Researcher: The target is a DUF1653 domain-containing protein from the Patescibacteria group: MSETINEAVSVDLLSNHIKRTATPWLLHWRGRKYRIAKVGLHHTYREGRVLIHIFSVTDGVTFFRLRFDTETLGWKLMEVEEGA

The starting minibinder is: DIPRLIAEAEEVLKRPPRTPEMREKAYFLREGVEAEKNHGGTREEEIEKLRTLVEETQRLINQ

Backbone model:
Amino acid sequence: MSETINEAVSVDLLSNHIKRTATPWLLHWRGRKYRIAKVGLHHTYREGRVLIHIFSVTDGVTFFRLRFDTETLGWKLMEVEEGA
Amino acid sequence: DIPRLIAEAEEVLKRPPRTPEMREKAYFLREGVEAEKNHGGTREEEIEKLRTLVEETQRLINQ
Repeated sequence: MSETINEAVSVDLLSNHIKRTATPWLLHWRGRKYRIAKVGLHHTYREGRVLIHIFSVTDGVTFFRLRFDTETLGWKLMEVEEGA
Repeated sequence: DIPRLIAEAEEVLKRPPRTPEMREKAYFLREGVEAEKNHGGTREEEIEKLRTLVEETQRLINQ
């Protein structure tokens, strides 16, 4: 089941300066940790002057849409879809 | 051309996924379609990713 949220969360990034990549690998949400097994989609868009990153990810069971605001460095969980 | 690619993706998404792999691909394809519709992808890189997702998902449903 899909659920629209819009909740502030913490996300651990793994950065690689040589590849110039930053990959989310751990989502902290409502006291639980979700290890991100795959980033299936990563895209950007602008809200005014602010660059926003969207990461659509899965931990192998559940799907999450993560929003990263590059100005505030804040993460939000925008949508959750259960595997079943 | 973008409208054609979206139409093709939406046609693929009409098929219920038969396996966990197909379900995962379908989810990310749907995310890509929504992203393109909402934000407009003029970037060649993002259009290429969507095309790849369509092709991969279609291949899985044709197995």

Modeller: All structures and outcomes here are computed rather than measured, so real binding may differ.

Researcher: Might the binder variant Tyr27Lys+Glu31Ala+His39Thr be expected to bind more poorly?

Modeller: Yes, far poorer binding is expected. In the starting binder, Tyr27 rests on target Phe63 and Glu81, Glu31 bonds with target Ser56 and Arg65, and His39 lies against target Tyr45. The candidate has no reliable placement, perhaps because two rings and a carboxylate disappear together. The start remains the parent sequence.

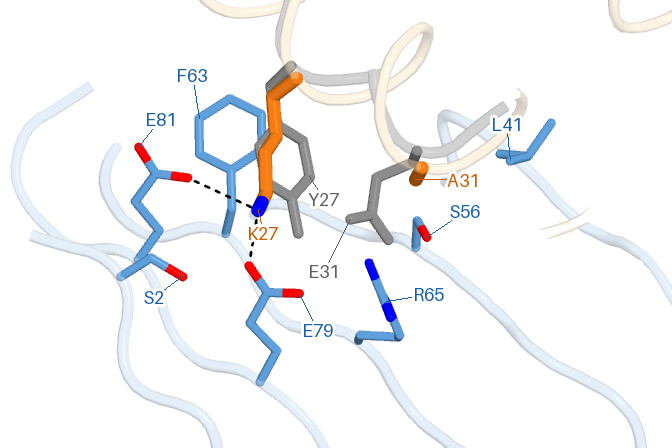
Tyr27Lys+Glu31Ala is shown with old side chains in gray, new ones in orange and target residues, including Ser56, Phe63 and Arg65, in blue. Each close-up shows one of several predicted models, with close polar atoms joined by dashes; the description keeps to bonds found in a majority of the models.

Researcher: True or false: Leu50Val would boost affinity.

Modeller: True, predicted affinity goes up, and this becomes the parent sequence. Neither side chain at this position in the binder's third helix keeps contact with the target. Binder Glu46 now meets target His43, so the smaller valine may help indirectly by letting the helix settle differently.

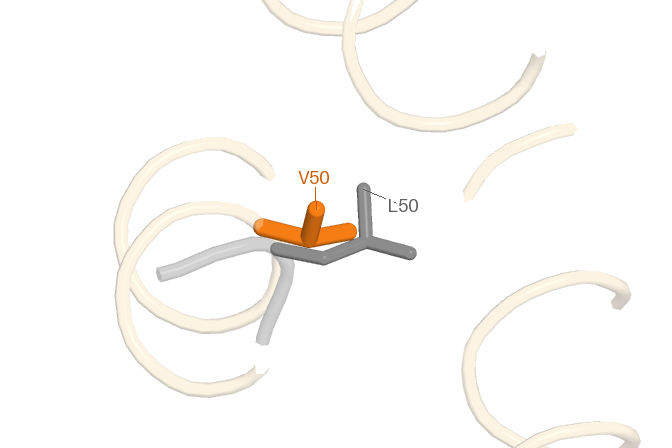
Leu50Val is shown with no target residue near enough to draw.

Researcher: Say we put Tyr27Phe+Arg43Pro into the binder. Gain, loss or no real change?

Modeller: A predicted loss. Phe27 keeps the tyrosine's partners and adds target Phe64, Arg65 and Glu79, while the loop proline gives up a faint touch on target Thr44. However, binder Phe28 leaves target Phe63 and binder Glu46 leaves target His43, which may outweigh the additions.

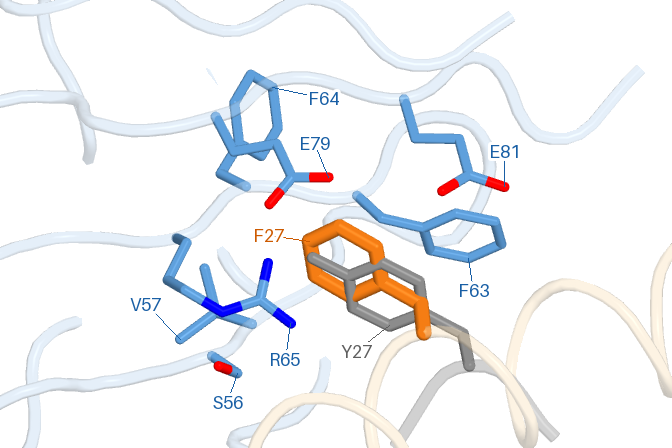
Tyr27Phe is shown with target Phe63, Phe64, Arg65, Glu79 and Glu81.

Researcher: Summarise the binding consequence of Phe28Ser+Arg30Lys+His39Leu.

Modeller: Greatly reduced binding is predicted, with no dependable bound arrangement. Phe28, on the binder's second helix, covers a strand surface formed by target Gly40, Ser56, Val57, Thr58 and Phe63. Serine is probably too small for that job, though its effect cannot be separated from those of the other mutations.

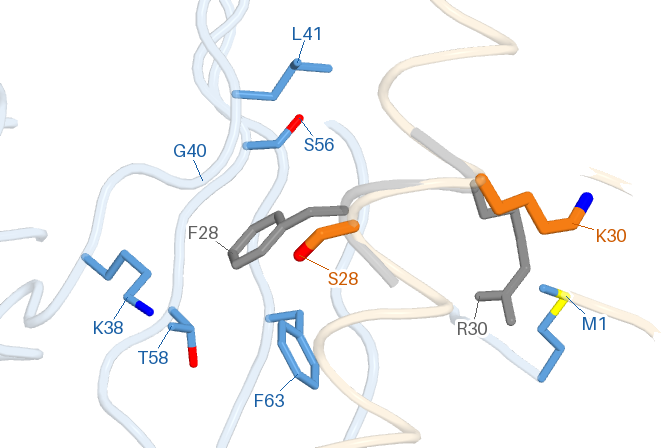
Phe28Ser+Arg30Lys is laid onto the parent's pose beside target Gly40, Ser56, Thr58 and Phe63.

Researcher: Is Tyr27Phe alone predicted to improve on the parent sequence?

Modeller: No, it is a predicted step backward. The ring still sits against target Phe63 and Glu81, but binder Phe28 again loses target Phe63. In this sequence, removing the hydroxyl may shift how the neighbouring rings lie.

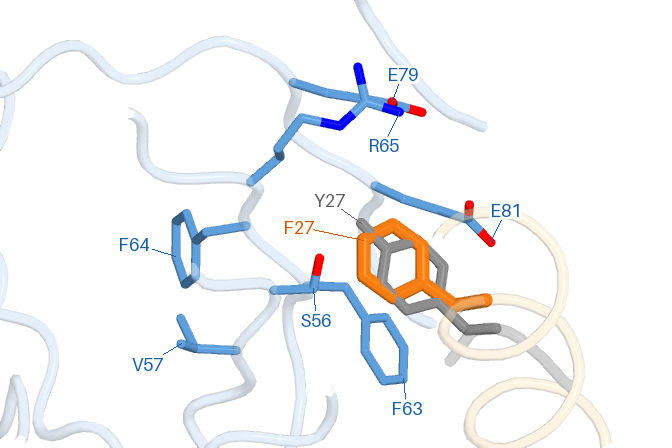
Tyr27Phe appears among target Phe63, Arg65, Glu79 and Glu81.

Researcher: Can I order Arg23His+Phe28Leu+Arg30Tyr without worrying about losing binding?

Modeller: No, predicted binding drops sharply, and the candidate cannot be placed with confidence. Binder Arg23 normally forms a salt bridge with target Glu81 and a hydrogen bond to the target's Glu82 backbone. Histidine is shorter and mostly neutral, leucine lacks Phe28's flat face, and Tyr30 removes another positive charge near target Glu81. Any of these could contribute.

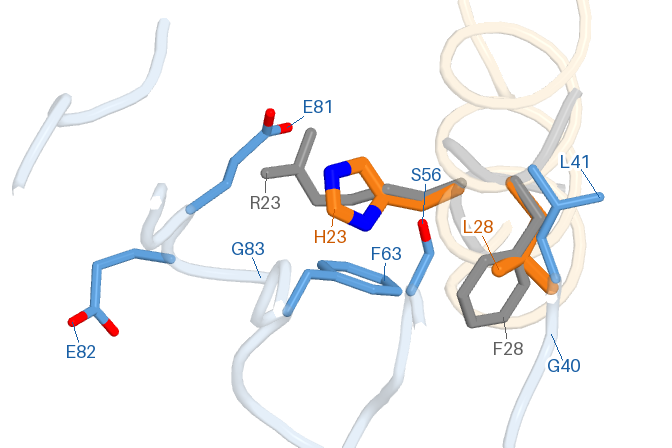
Arg23His+Phe28Leu is overlaid on the parent's pose near target Gly40, Phe63, Glu81 and Glu82.

Researcher: Might Phe28Ile+Glu31Leu weaken binding?

Modeller: Yes, much weaker binding is expected, and no convincing complex emerges. Branched isoleucine may fit poorly where the ring lies flat, and leucine cannot reproduce Glu31's hydrogen bond to target Ser56 or its salt bridge to target Arg65. Hydrophobicity alone seems insufficient here.

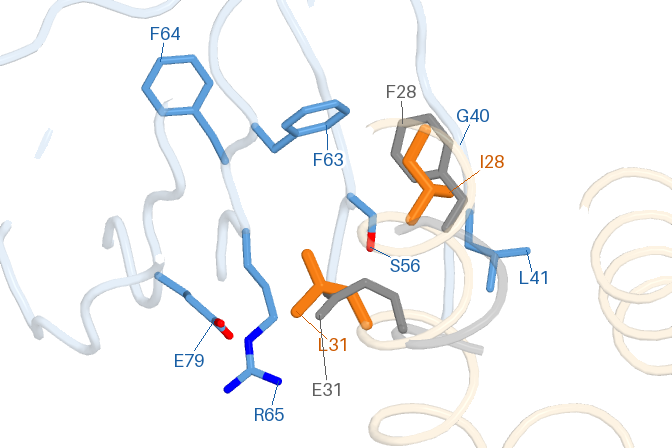
Phe28Ile+Glu31Leu is shown with target Gly40, Ser56, Phe63 and Arg65.

Researcher: True or false: Phe28His+Arg30Ala+Glu46Lys would raise affinity.

Modeller: False; computed affinity falls steeply. The candidate makes the ring at 28 smaller and more polar, trims Arg30, and reverses the charge of Glu46, which in the parent touches target His43 and bonds to the target's Thr44 backbone. Its position on the target is too uncertain to read new contacts from.

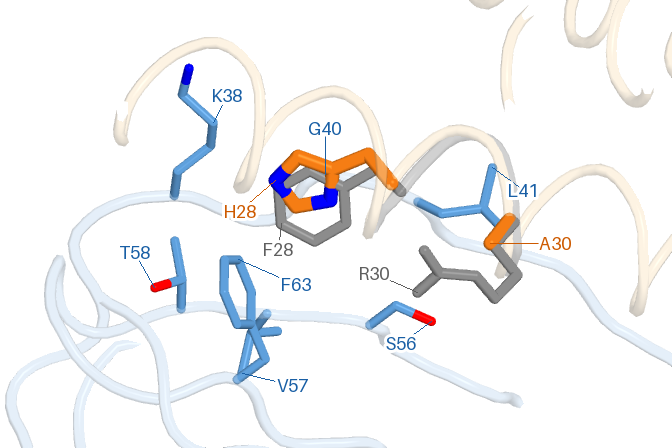
Phe28His+Arg30Ala is laid onto the parent's pose by target Gly40, Ser56, Val57 and Phe63.

Researcher: Suppose we introduce Tyr27Leu+Lys49Gln. Gain, loss or no real change?

Modeller: A large predicted loss, without a trustworthy pose. The parent sets Tyr27 against target Phe63 and Glu81, and Lys49, on the third helix, against target Leu41. Losing either the aromatic ring or lysine's long hydrocarbon stem could loosen that packing.

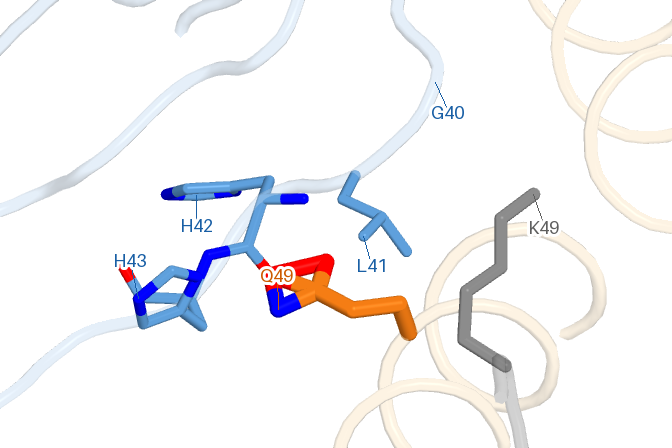
Lys49Gln is shown near target Leu41, His42 and His43.

Researcher: Sum up what Phe28Met does to binding.

Modeller: Modelled binding is greatly reduced. Methionine reaches the same target residues as phenylalanine, and binder Arg23 even gains target Phe63, so the contacts do not explain the drop. This single mutation suggests that the ring's rigid, flat shape matters.

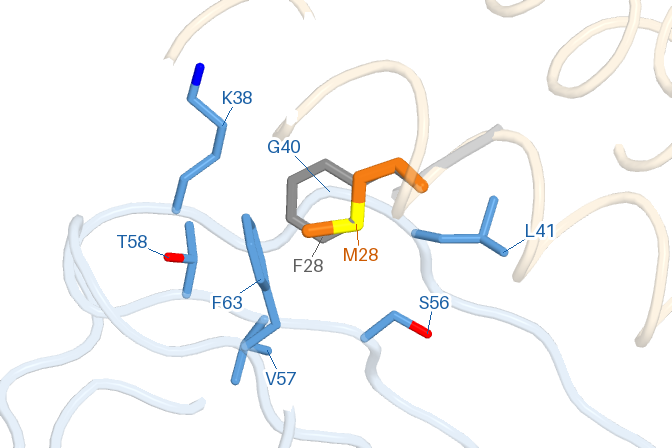
Phe28Met is shown against target Gly40, Ser56, Val57, Thr58 and Phe63.

Researcher: Would Arg30Met be an improvement on the parent sequence?

Modeller: No, the prediction is a big step backward, with no settled placement. Arg30, on the second helix, only grazes target Glu81, which hardly accounts for so large an effect. Its positive charge may help orient the binder toward that acidic region.

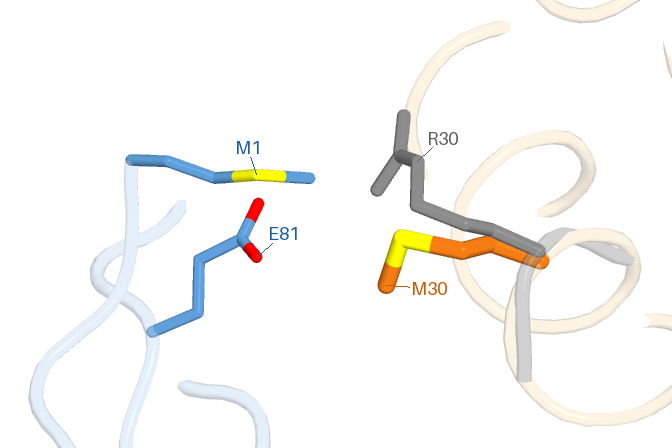
Arg30Met is overlaid on the parent's pose with target Met1 and Glu81.

Researcher: Could I order Arg30Lys+His39Glu+Lys49Thr and expect to keep binding?

Modeller: No, binding is expected to drop. Lys30 turns a slight contact with target Glu81 into a salt bridge, Glu39 keeps target Tyr45 and adds a hydrogen bond to target His43, and Thr49 retains target Leu41. These reasonable contacts leave the decline unexplained.

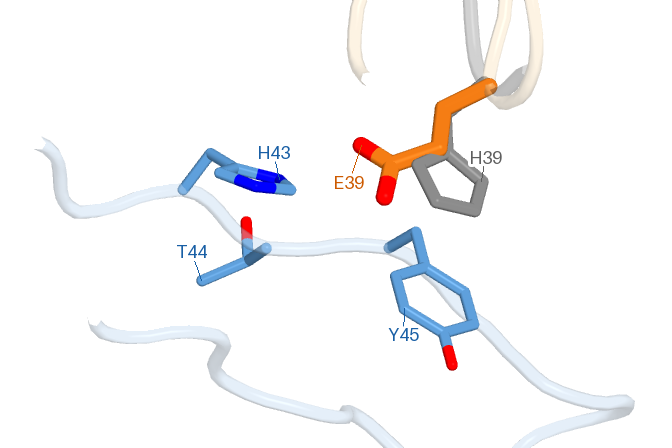
His39Glu is shown beside target His43, Thr44 and Tyr45.

Researcher: Might the Glu46Phe candidate bind more poorly?

Modeller: No; predicted binding is similar. Phenylalanine stays against target His43 and adds target Leu41, but forfeits the hydrogen bond to the target's Thr44 backbone. The extra packing may offset the lost bond. The parent sequence still carries only Leu50Val.

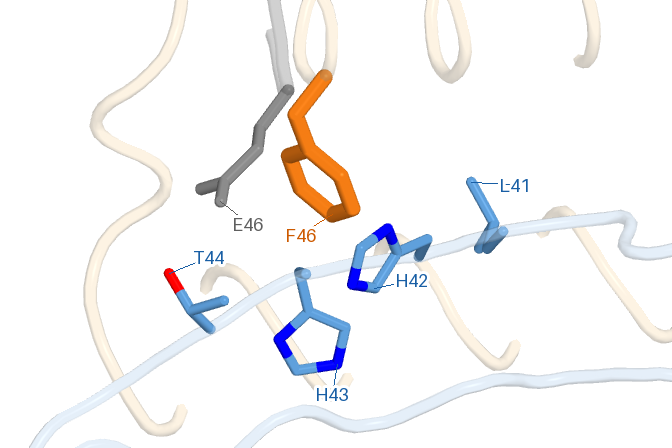
Glu46Phe is shown with target Leu41, His42, His43 and Thr44.

Researcher: True or false: Phe28Arg+Gly32Gln would strengthen binding.

Modeller: False; predicted affinity goes far down, and the binder has no well-defined position. Arginine brings a flexible, charged chain to the patch that Phe28 covers. Glutamine adds bulk where binder Gly32 just brushes target Leu41, so crowding may also play a part.

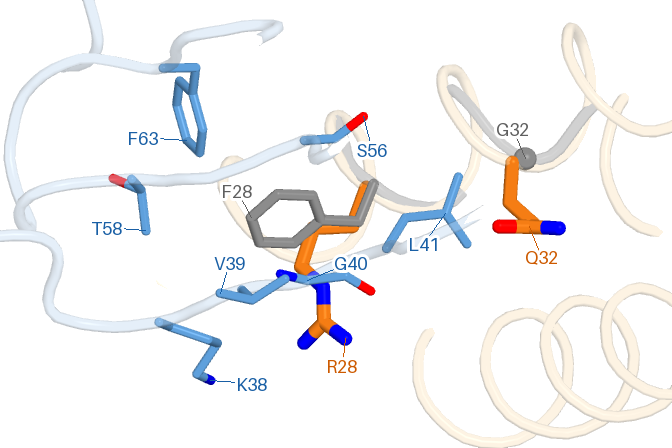
Phe28Arg+Gly32Gln is laid onto the parent's pose near target Lys38, Gly40, Leu41 and Phe63.

Researcher: Say we make Arg15Glu+Thr42Leu. Gain, loss or no real change?

Modeller: A large predicted gain, and both mutations join the parent sequence. Neither original loop residue holds a steady target contact, nor does Glu15, but binder Leu42 now leans on target His43. Hydrophobic packing against that ring is a plausible cause, although the charge reversal could help indirectly.

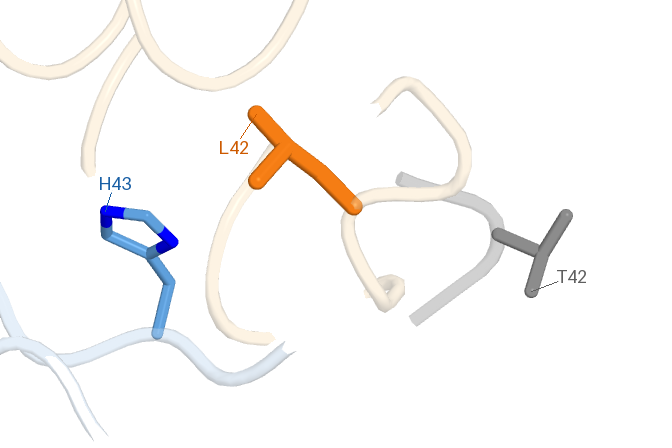
Thr42Leu is shown beside target His43, with the old binder laid onto the new pose.

Researcher: Summarise the effect of Glu24Lys+Leu42Glu on binding.

Modeller: Strongly reduced binding is predicted. Lys24, on the second helix, still touches target Phe63 but loses glutamate's salt bridge to target Lys38. Binder Glu42 loses leucine's contact with target His43. Both the missing charge pair and the missing packing may matter.

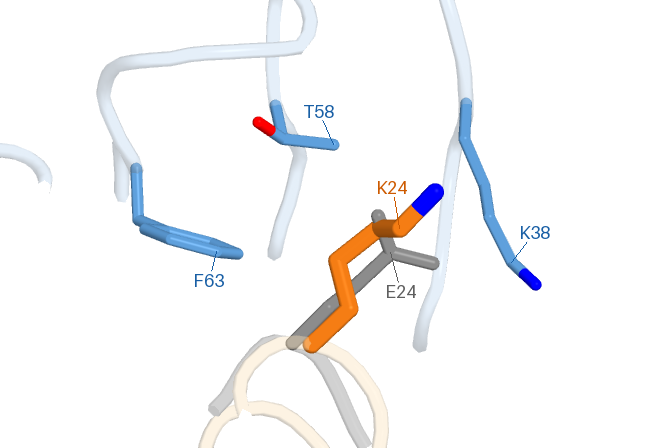
Glu24Lys is shown with target Lys38, Thr58 and Phe63.

Researcher: Is Arg23Thr+Tyr27Phe+Glu46Asn predicted to improve on the parent sequence?

Modeller: Yes, it is a predicted improvement and becomes the parent sequence. Arg23 by now touches only target Gly83, whereas Thr23 also meets target Phe63 and Glu81 and bonds to the Ala84 backbone. Phe27 extends onto target Ser56, Phe64, Arg65 and Glu79, with a backbone hydrogen bond to Arg65. Asn46 trades target His43 for Leu41 and a bond to the His42 backbone.

Binder Arg30 also pairs with target Glu79, despite nearing positive Arg65, while binder Glu31 loses its salt bridge. Since Tyr27Phe alone fares worse in an earlier parent, its value may depend on its neighbours.

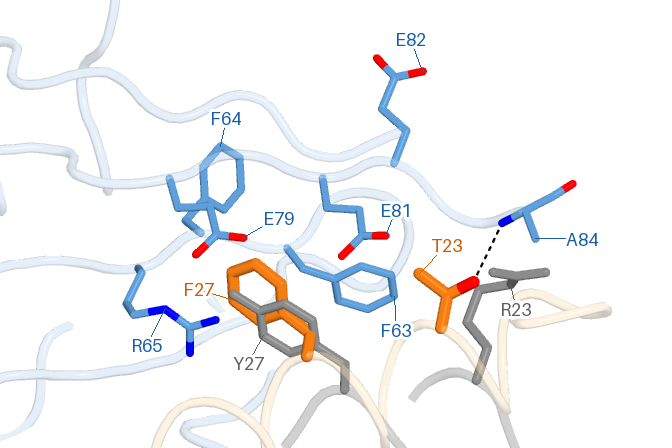
Arg23Thr+Tyr27Phe is shown with target Phe63, Arg65, Glu79, Glu81 and Ala84.

Researcher: Can I order Phe27Pro without risking binding?

Modeller: No, modelled binding drops heavily. Of the ring's partners, proline keeps only target Phe63 and Glu81, and binder Thr23 and Glu24 both lose target Phe63. Proline also lacks the backbone amide hydrogen that a helix uses, so it may distort this segment.

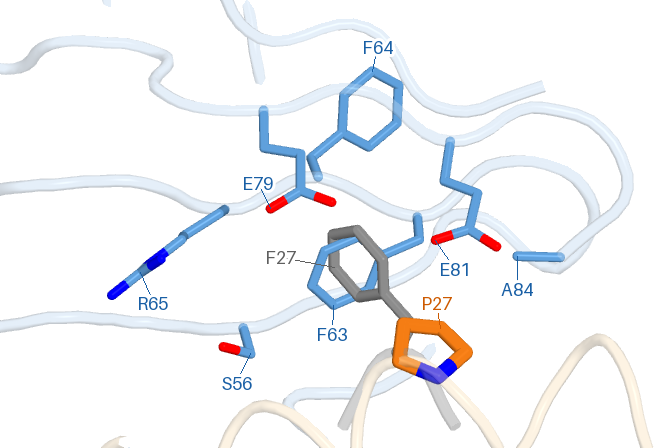
Phe27Pro is shown among target Ser56, Phe63, Arg65 and Glu81.

Researcher: Might Thr23Arg+Glu31Gln+Ala35Phe be expected to bind less well?

Modeller: Yes, poorer binding is expected. In the parent, Glu31 hydrogen-bonds to the backbones of target His42, His43 and Ser56, and to the latter two side chains. Gln31 instead bonds to target Ser56, Arg65 and Glu79. Arg23 loses threonine's bond to target Ala84, and binder Phe27 leaves target Ser56 and Arg65. Phe35 reaches beyond target His43 to Thr44 and Tyr45, apparently without making up the difference.

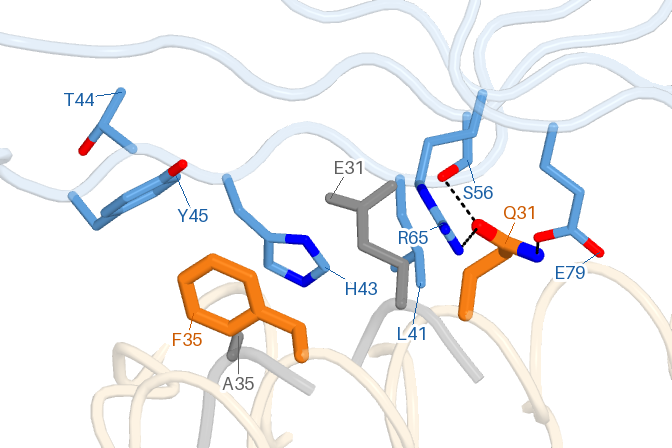
Glu31Gln+Ala35Phe is shown with target His43, Tyr45, Ser56, Arg65 and Glu79.

Researcher: Which candidate ranks best overall?

Modeller: The one carrying Arg15Glu+Arg23Thr+Tyr27Phe+Thr42Leu+Glu46Asn+Leu50Val, which has a confidently modelled interface and is predicted to bind far better than the start: DIPRLIAEAEEVLKEPPRTPEMTEKAFFLREGVEAEKNHGGLREENIEKVRTLVEETQRLINQ

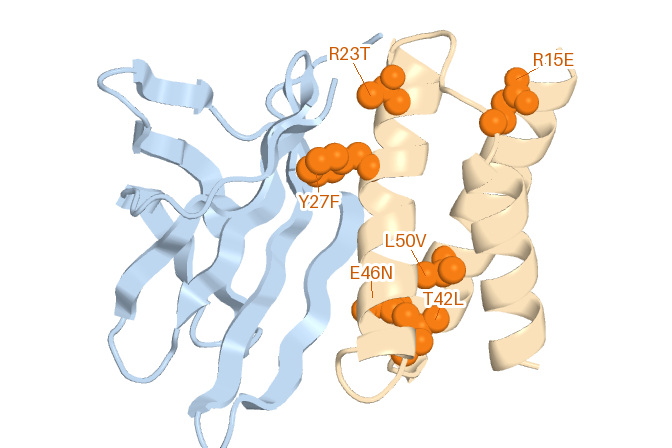
The whole complex shows the target in pale blue and the binder in pale orange, with side chains that differ from the start as orange spheres.

Researcher: What does this target want from a binder?

Modeller: The predictions favor a helix that lays aromatic rings across the target's strands. Binder Phe28 covers the patch around target Gly40 and Thr58, and every candidate replacing it fares far worse, though only methionine is tried alone. Position 27 suits a ring beside target Phe63, with tyrosine or phenylalanine favored according to the surrounding sequence.

Around these rings, they favor binder Glu24 opposite target Lys38, Arg30 near target Glu79 and Glu81, and Glu31 accepting hydrogen bonds around target His43 and Ser56. At the edges, the best candidate sets Thr23 by the target's tail, Ala35 and His39 by target His43, and Lys49 on target Leu41. Valine is favored at binder position 50, as is Leu42 together with Glu15, while position 46 tolerates quite different side chains.

The predictions argue against nonaromatic residues at 27 or 28, proline in the contact helix, and removing the charges at 24, 30 or 31, although the evidence for 24 and 31 comes from combined mutations.